# Designing a minibinder against a Porphyromonas XRE family regulator

The surface this binder covers is a stretch of β-sheet, with neighboring loops and one side of a helix, on an XRE family transcriptional regulator from Porphyromonas. It mixes acidic side chains with small hydrophobic patches.

Target sequence: MKIRVTINFEDNGYSAYSRDVPDVLLTAQGETLDEVKKDMLEVIEEVKSMDDAPLILKQGYEVDWAFSIPAFLSKFEGMLSQSGLALLSGINPSLLSAYKSEQKKPSKAQVDKLQQAVNKFANDLLSTPLTV

The starting design is a 92-residue helical minibinder: MRRFSRRARRKYKEIRRAVFRRIGRNFDDEFVLDLAEFLVALARRSPDRVFQRAVLYQLRLLIPIYRDSDDYSEATLAKMKRIYRALERRIR

The predicted pose of the binder on its target:
């Protein structure tokens, strides 16, 4: 059973939430990606210790971490320009800006375009090391 | 954003536990606005700036949680944003 945890980023800090555990709202906060993930895992352990702990947490689960699109765009804006992302993904730069400011919600297809562009960029870097 | 102090983290955990107890099954308009009002009331009852900031962070997080719903209302989202901004200004 997978539990989606959505990671958000604002004011140079991380927050996370999940609505996938029945009857429980999971929330977490941290200064780094590792810290917010650790805080969320602690939250899950706290919920598991409750008298009425949800059955899903006893039956084996996997946490599925994912950035929200606004968090991704905000966190990496100093390293990946929006015009560069637009070129790589085929998404209009003004539309990316609207996603970042949460004025529009991206479709699944547009999320997939962004994911494919990010994956290609990452794979190119991993497969082609730097030299002197 | 800097690391939570031990005091701030204890206060955050208290808010988190209070939110667990109020959890309903749906994030409909009435539930999310009631939860936002509950958080504002918590902040207003405490002179502790650390606690007030922890409450403000929790309130800010409700916005994307509510918007994650397929049927969210733009009017309710706007109300939540106004509540957040009002509390943010009050705390400074």
């Amino acid at each position: 059973m997978k539990i989606r945890v959505t990671i958000n980023f604002e004011d140079n800090g991380y927050s996370a939430y999940s609505r996938d555990v029945p009857d429980v709202l999971l929330t977490a906060q941290g200064e780094t990606l590792d810290e917010v993930k650790k805080d969320m895992l602690e939250v899950i352990e706290e919920v598991k210790s409750m008298d009425d702990a949800p059955l899903i947490l006893k039956q084996g689960y996997e946490v599925d971490w994912a950035f929200s699109i606004p968090a991704f765009l905000s966190k990496f804006e100093g390293m990946l320009s929006q015009s560069g992302l637009a070129l790589l993904s085929g998404i209009n730069p003004s539309l990316l800006s609207a996603y970042k400011s949460e004025q529009k919600k991206p479709s699944k297809a547009q999320v997939d375009k962004l994911q494919q562009a990010v994956n290609k960029f990452a794979n190119d870097l991993l497969s082609t090391p730097l030299t002197v | 954003m800097r690391r939570f102090s031990r005091r701030a983290r204890r206060k955050y955990k208290e808010i988190r536990r209070a939110v667990f107890r109020r959890i309903g099954r749906n994030f409909d308009d009435e539930f999310v606005l009631d939860l936002a009002e509950f958080l504002v009331a918590l902040a207003r009852r405490s002179p502790d700036r650390v606690f007030q900031r922890a409450v403000l962070y929790q309130l800010r997080l409700l916005i994307p949680i509510y918007r994650d719903s397929d049927d969210y209302s733009e009017a309710t989202l706007a109300k939540m944003k106004r509540i957040y901004r009002a509390l943010e200004r009050r705390i400074r």

All structures and outcomes here come from computation, not experiment. Each trial mutates the baseline, the best design so far, and is compared with it.

## 1. What do Arg3Lys, Arg16Glu, Arg60Tyr and Arg67Lys do?

They rank far worse and are dropped. In the baseline these arginines form salt bridges with the target's Glu35 (Arg3), Asp39 (Arg16), Glu10 (Arg60) and Glu102 (Arg60 and Arg67). The variant cannot be placed reliably on the target. Losing positive charge against an acidic surface may matter, but no single mutation can be blamed.

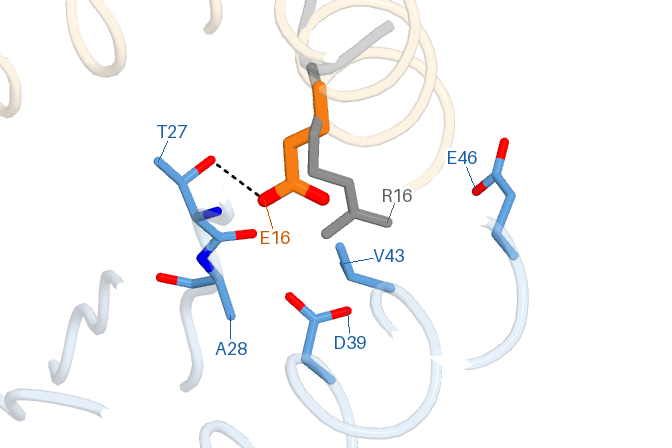
Arg16Glu near target Thr27, Asp39 and Val43, with the old side chain gray, the new one orange and target residues blue. Throughout, dashed lines are the polar contacts of just the one model drawn; the discussion ignores those that don't recur across predictions.

## 2. How does the binder fare with Phe4Trp, Phe20Arg, Pro64His and Arg67Tyr?

The calculation favors this set, which becomes the baseline. In helix 1, Arg20 keeps the phenylalanine's packing on target Val24 and Val47, and adds a salt bridge to Glu46 and a backbone hydrogen bond to Leu25. Arginine plausibly suits this spot because its stem is greasy and its tip charged.

Tyr67 gives up the salt bridge to target Glu102 but still packs there, and hydrogen-bonds through its backbone to Lys105. Trp4 rests on target Gln29 as before, while His64 makes only glancing contact.

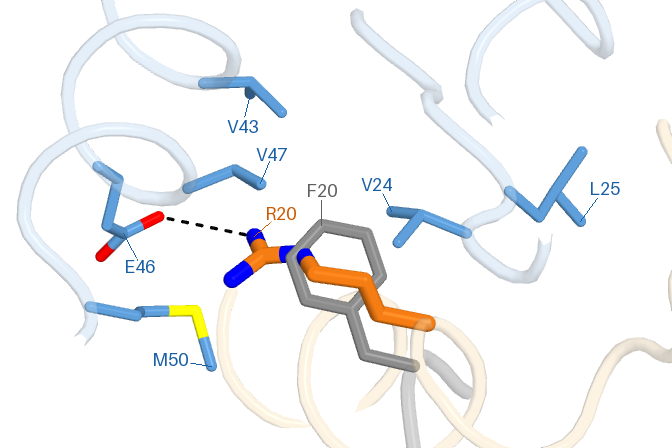
Phe20Arg among target Val24, Leu25, Glu46 and Val47.

## 3. What comes of Arg25Leu and Ile65Leu?

The pair is expected to reduce affinity sharply and is discarded. Loop residue Arg25 only grazes target Pro22 and Asp23, whereas Ile65, in helix 3, sits against Tyr17, Arg19 and Leu25. Leucine's different branching may fit that patch poorly, though there is no trustworthy model of the complex to show it.

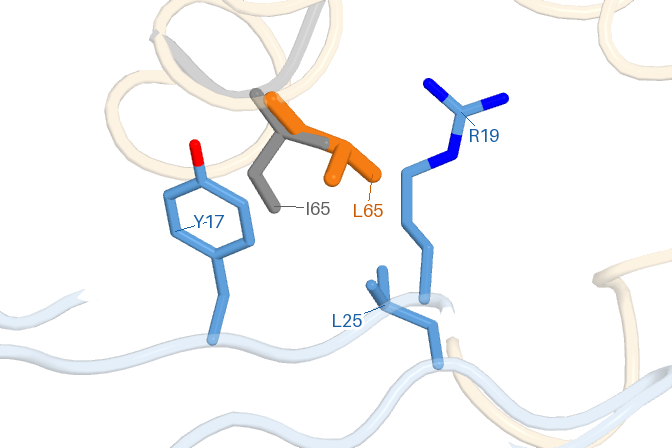
Ile65Leu beside target Tyr17, Arg19 and Leu25.

## 4. Where do Lys13Asp, Arg21Ile and Phe27Lys lead?

They are strongly disfavored, and the baseline stands. Lys13 lies near target Asp39, Arg21 pairs with Asp52, and Phe27 packs on Arg19. No dependable binding position emerges, perhaps because the mutations remove a salt bridge and put like charges near both Asp39 and Arg19.

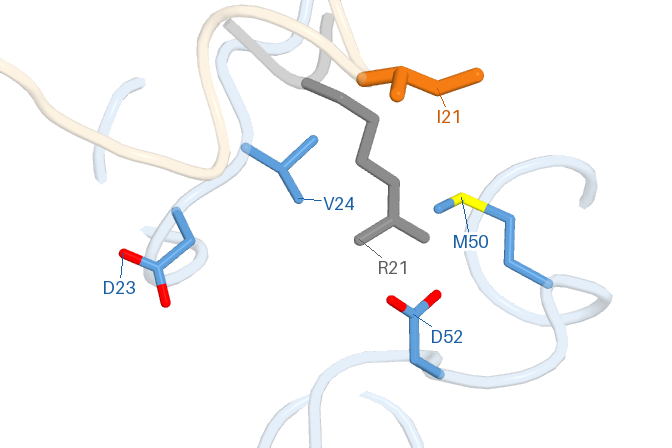
Arg21Ile near target Asp23, Val24, Met50 and Asp52.

## 5. What is the effect of Arg16Gln and Leu61Tyr?

The ranking is about the same, so neither is kept. Gln16 loses the salt bridge to target Asp39 but hydrogen-bonds to Thr27, and the binder's Lys13 takes over Asp39. Tyr61 extends leucine's packing on target Ser15 and Thr27 to Asn8, Ala16 and Tyr17, with new hydrogen bonds. More contact does not guarantee better predicted binding.

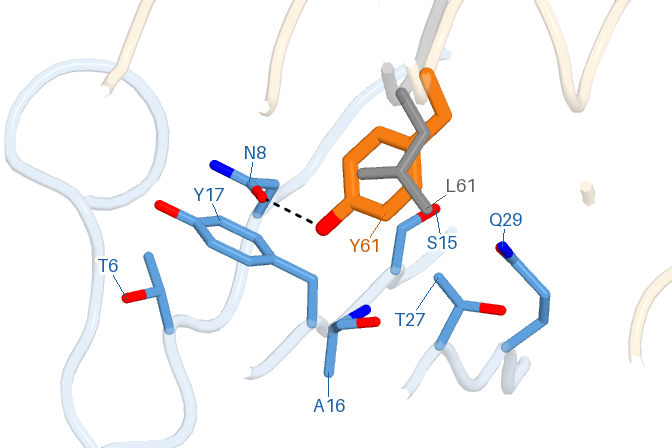
Leu61Tyr against target Asn8, Ser15, Ala16, Tyr17 and Thr27.

## 6. How are Arg2Thr and Ile65Asn judged?

They rank far worse and are left behind, with no credible docked structure. Arg2 has no lasting contact to lose, so suspicion falls on position 65, where a polar amide replaces the hydrocarbon that covers target Tyr17, Arg19 and Leu25.

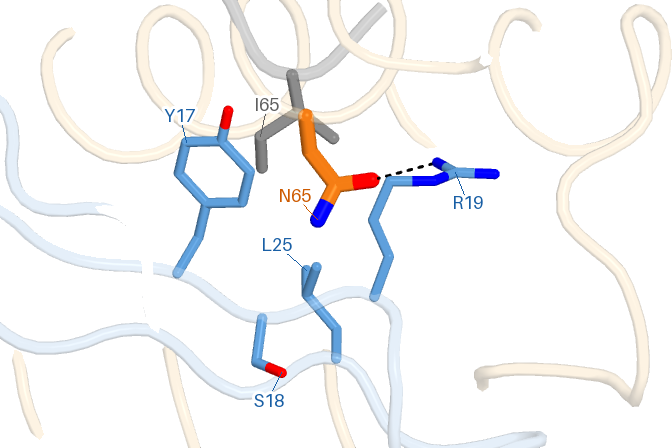
Ile65Asn near target Tyr17, Arg19 and Leu25.

## 7. What follows from Arg25Gln, Tyr67Phe and Asp68Asn?

Predicted affinity is essentially unchanged, and so is the baseline. Gln25 settles more closely on target Asp23. Phe67 keeps the packing on Glu102 and backbone bond to Lys105, suggesting that the tyrosine hydroxyl is dispensable here. Asn68 loses aspartate's hydrogen bond to target Tyr17.

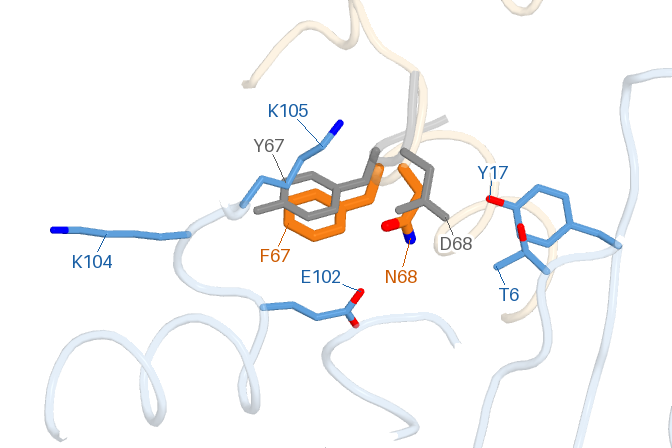
Tyr67Phe and Asp68Asn near target Tyr17, Glu102 and Lys105.

## 8. What happens with Arg3Val and Phe27Gln?

A large drop in affinity is expected, and both are rejected. Valine cannot reproduce Arg3's salt bridge to target Glu31, and glutamine lacks the ring that lies on Arg19. Either loss could explain why the binder's placement becomes uncertain.

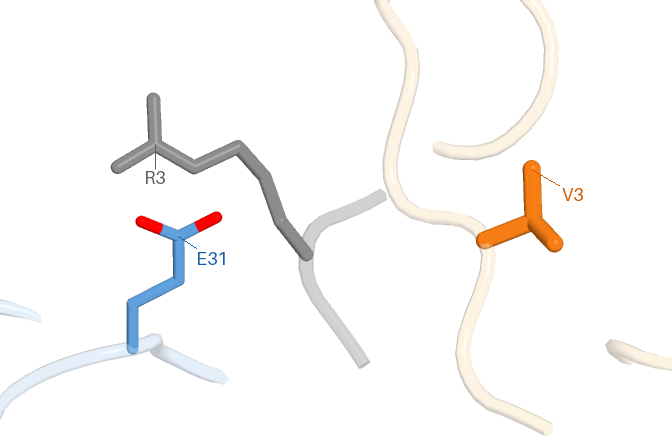
Arg3Val near target Glu31, with the variant laid onto the earlier design's pose.

## 9. How do Arg9His, Arg20Ser and Phe27Leu compare?

The calculation disfavors them, so they are not kept. His9 loses arginine's links to target Gln29 and Asp39. Ser20 hydrogen-bonds to the backbone of Leu25 but no longer reaches Val24, Val47 or Glu46. Leu27 still packs on target Arg19, so the shortened helix 1 side chains look the likelier cause.

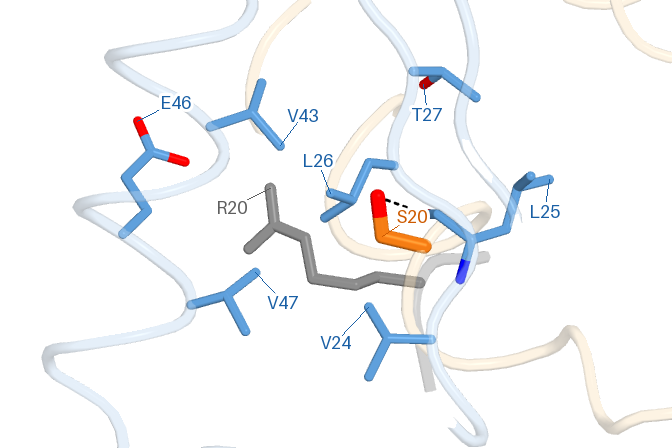
Arg20Ser near target Val24, Leu25, Glu46 and Val47.

## 10. What do Asp68Tyr and Lys79Glu change?

They are expected to enhance affinity and join the baseline. At the end of helix 3, Tyr68 leaves aspartate's partner, target Tyr17, to pack on Pro70, Glu102 and Lys105 and hydrogen-bond to Glu102. Position 79, in helix 4, has no stable target contact before or after. The tyrosine is therefore the more plausible contributor, although it is not tested alone.

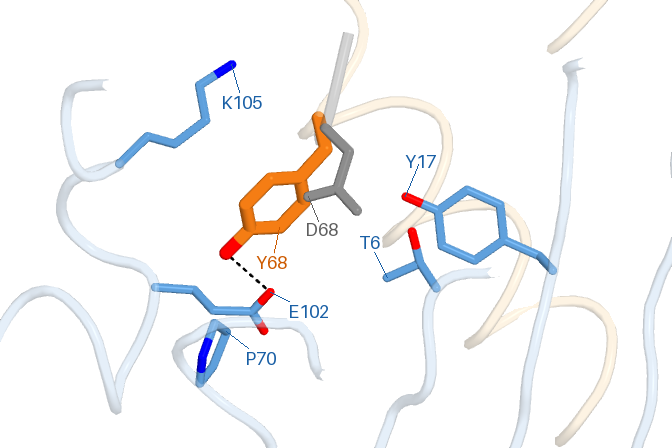
Asp68Tyr among target Tyr17, Pro70, Glu102 and Lys105.

## 11. How does the design respond to Arg3Gln and Ile65Leu?

It ranks far worse, and the baseline holds. Gln3 loses the salt bridge to target Glu31, while the binder's Trp4 and Tyr12 lose hydrogen bonds to Glu31 and Ala28. Leu65 touches the same residues as isoleucine, so any cost there is not evident from its contacts.

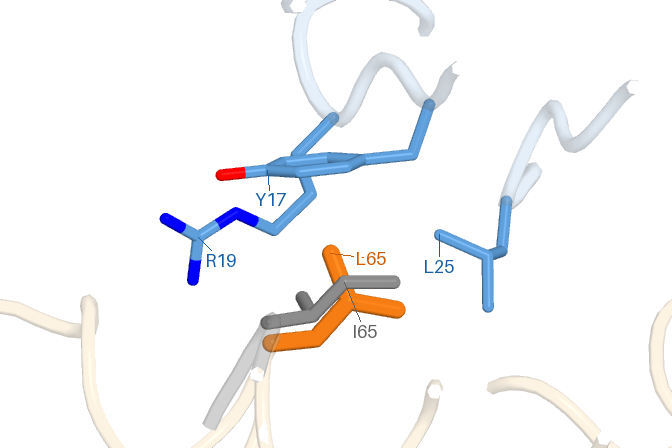
Ile65Leu facing target Tyr17, Arg19 and Leu25.

## 12. What results from Arg17Phe, Phe27Tyr, Arg60Leu and Tyr67Phe?

This combination is heavily disfavored and set aside. The clearest loss is Arg60's salt bridge and packing with target Glu10, which leucine scarcely reaches. Phe17 gives up a light contact with target Glu46, and Tyr27 stays on Arg19. Phe67 loses a hydrogen bond to the backbone of Glu102, but its tolerance in trial 7 makes it a weaker suspect.

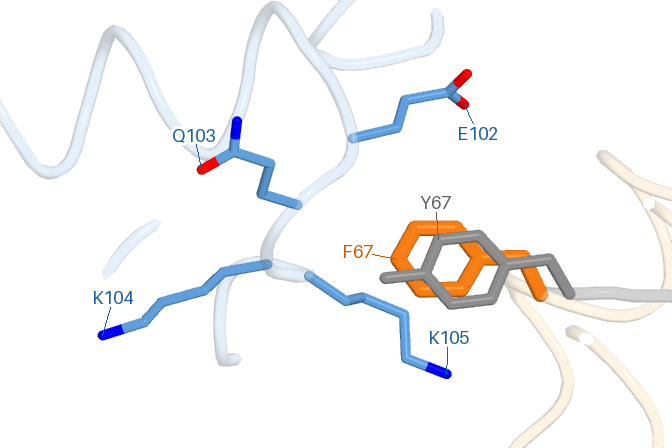
Tyr67Phe beside target Glu102, Gln103, Lys104 and Lys105.

## 13. What about Arg2Tyr and Val19Phe?

Expected affinity falls, so neither is retained. Tyr2 trades a faint contact with target Glu31 for a hydrogen bond to Gln29, and Phe19 packs on Leu25, which valine only brushes. The binder's Arg25 loses a salt bridge to target Asp23, but the contacts offer no clear explanation.

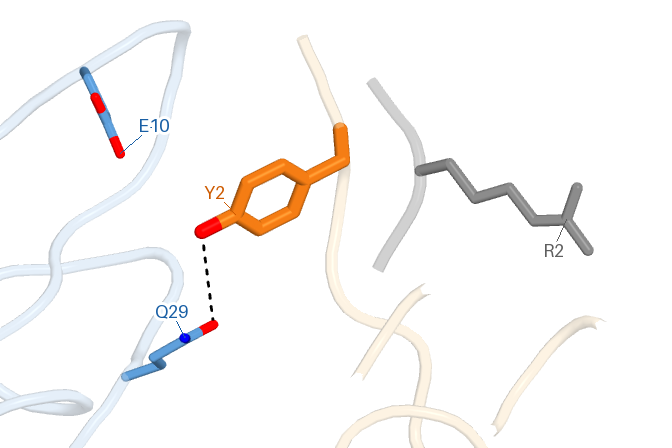
Arg2Tyr near target Glu10 and Gln29, with the old binder laid onto the new pose.

## 14. How do Arg2His and Ile65Tyr turn out?

They rank worse and go no further. His2 skims target Glu31 as arginine does. Tyr65 keeps isoleucine's partners and adds a backbone hydrogen bond to Arg19, but the binder's Phe27 comes off Arg19 and its Tyr12 comes off Ala28. The larger ring may disturb the surrounding fit.

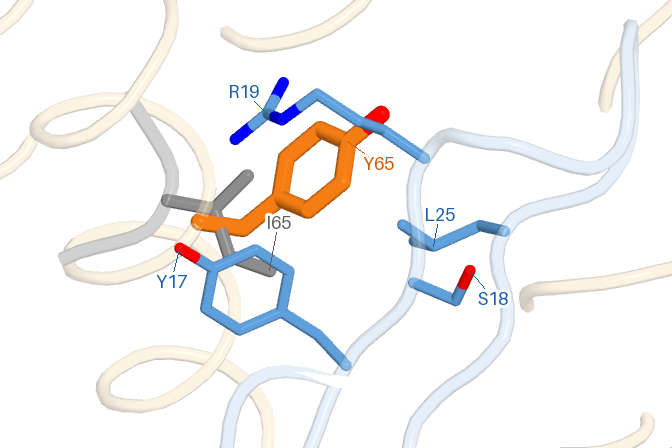
Ile65Tyr against target Tyr17, Arg19 and Leu25.

## 15. What do Ile23Ala, Gly24Thr and Gln58Met bring?

The calculation favors them, and they enter the baseline. In the loop after helix 1, Ala23 keeps only target Val24 of isoleucine's partners, losing Asp23 and Leu25. Thr24 and Met58 remain marginal to target Asp23 and Thr27, respectively. The binder's Arg3 and Lys13 even lose salt bridges, so the contacts leave the gain unexplained.

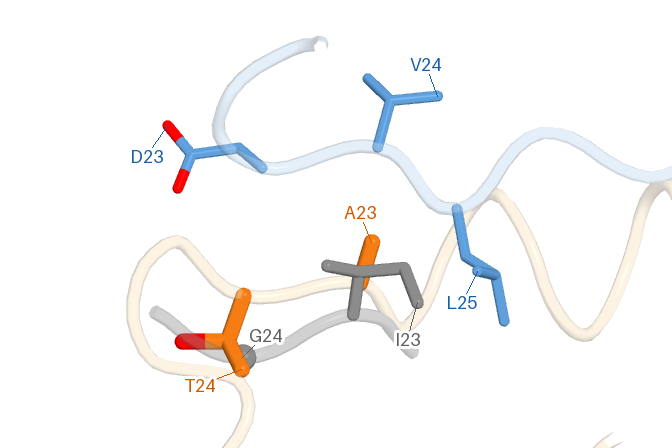
Ile23Ala and Gly24Thr beside target Asp23, Val24 and Leu25.

## 16. Where do Arg3Leu and Ala23Glu leave the design?

They leave it ranked far worse and are abandoned. Leu3 loses arginine's slight contact with target Glu31. Glu23 no longer packs on target Val24 and lies near Asp23, where its charge may be unwelcome. The binder's Arg9, Tyr12 and Tyr57 also lose contacts with target Thr27 or Gln29.

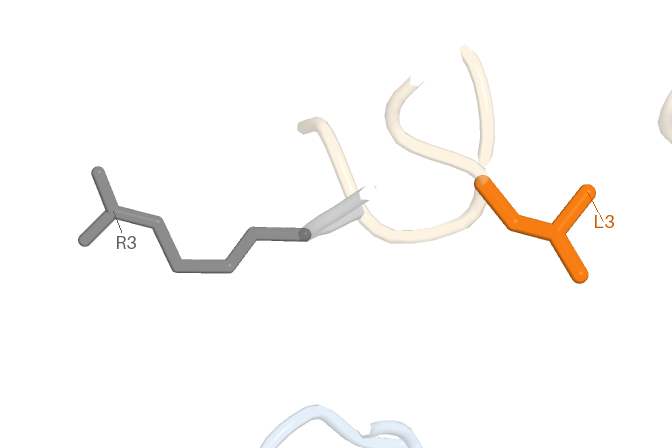
Arg3Leu, with the old binder laid onto the new pose and no target residue close enough to draw.

## 17. What happens with Arg16Glu and Arg25Ala?

The pair is expected to enhance affinity and is kept. Glu16 gives up Asp39 and Val43 on the target, but packs on Thr27 and hydrogen-bonds to it and to the backbone of Ala28. It sits near the like charge of Asp39, which the binder's Lys13 now bridges, possibly easing the repulsion. Ala25 sheds a salt bridge to target Asp23.

Arg16Glu also appears in trial 1, so its effect may depend on its context, or the other mutations there may have caused that drop.

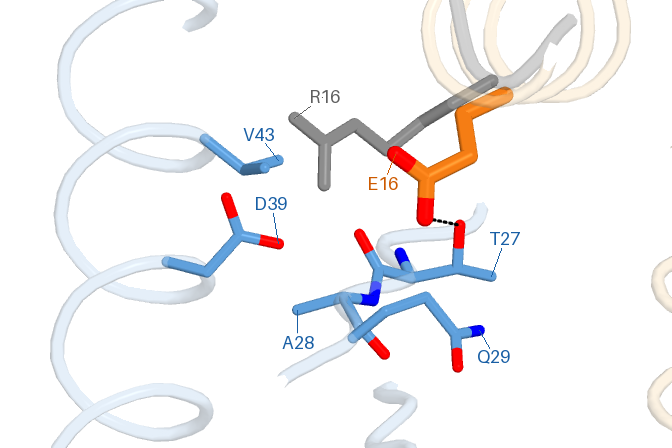
Arg16Glu near target Thr27, Ala28, Asp39 and Val43.

## What does this target want from a binder?

The best design carries the mutations from trials 2, 10, 15 and 17. It ranks far better than the start, and its interface is predicted with confidence.

Final sequence: MRRWSRRARRKYKEIERAVRRRATANFDDEFVLDLAEFLVALARRSPDRVFQRAVLYMLRLLIHIYYYSDDYSEATLAEMKRIYRALERRIR

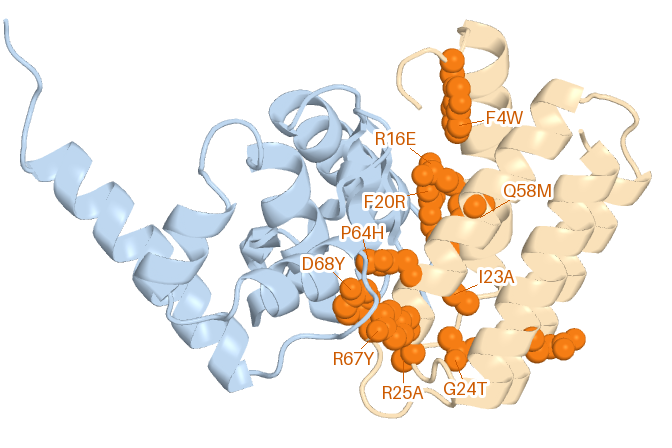
The final complex, with the target pale blue, the binder pale orange and side chains that differ from the start as orange spheres.

The predictions favor basic side chains opposite the target's acids: binder Lys13 at Asp39, Arg17 and Arg20 at Glu46, and Arg60 at Glu10 and Asp11. Arg20 also has the length to cover target Val24 and Val47.

On the sheet, the favored design uses hydrogen-bonding groups: binder Tyr12 at Gln29, Glu16 at Thr27 and Ala28, and His64 at Asn8. Hydrophobic Leu61 covers target Thr27, while Ile65 and Phe27 share the patch around Arg19 and Leu25. Aromatic residues at binder positions 67 and 68 suit the target's Glu102 and Lys105, and a small alanine at 23 suffices against Val24.

The predictions argue against shortening Arg20, putting an acid at 23, or replacing Ile65, Phe27, Arg60 or Arg3, although Arg3 has no firm contact in the final model. Every such variant ranks worse, but each carries other mutations too, so these cautions remain inferences.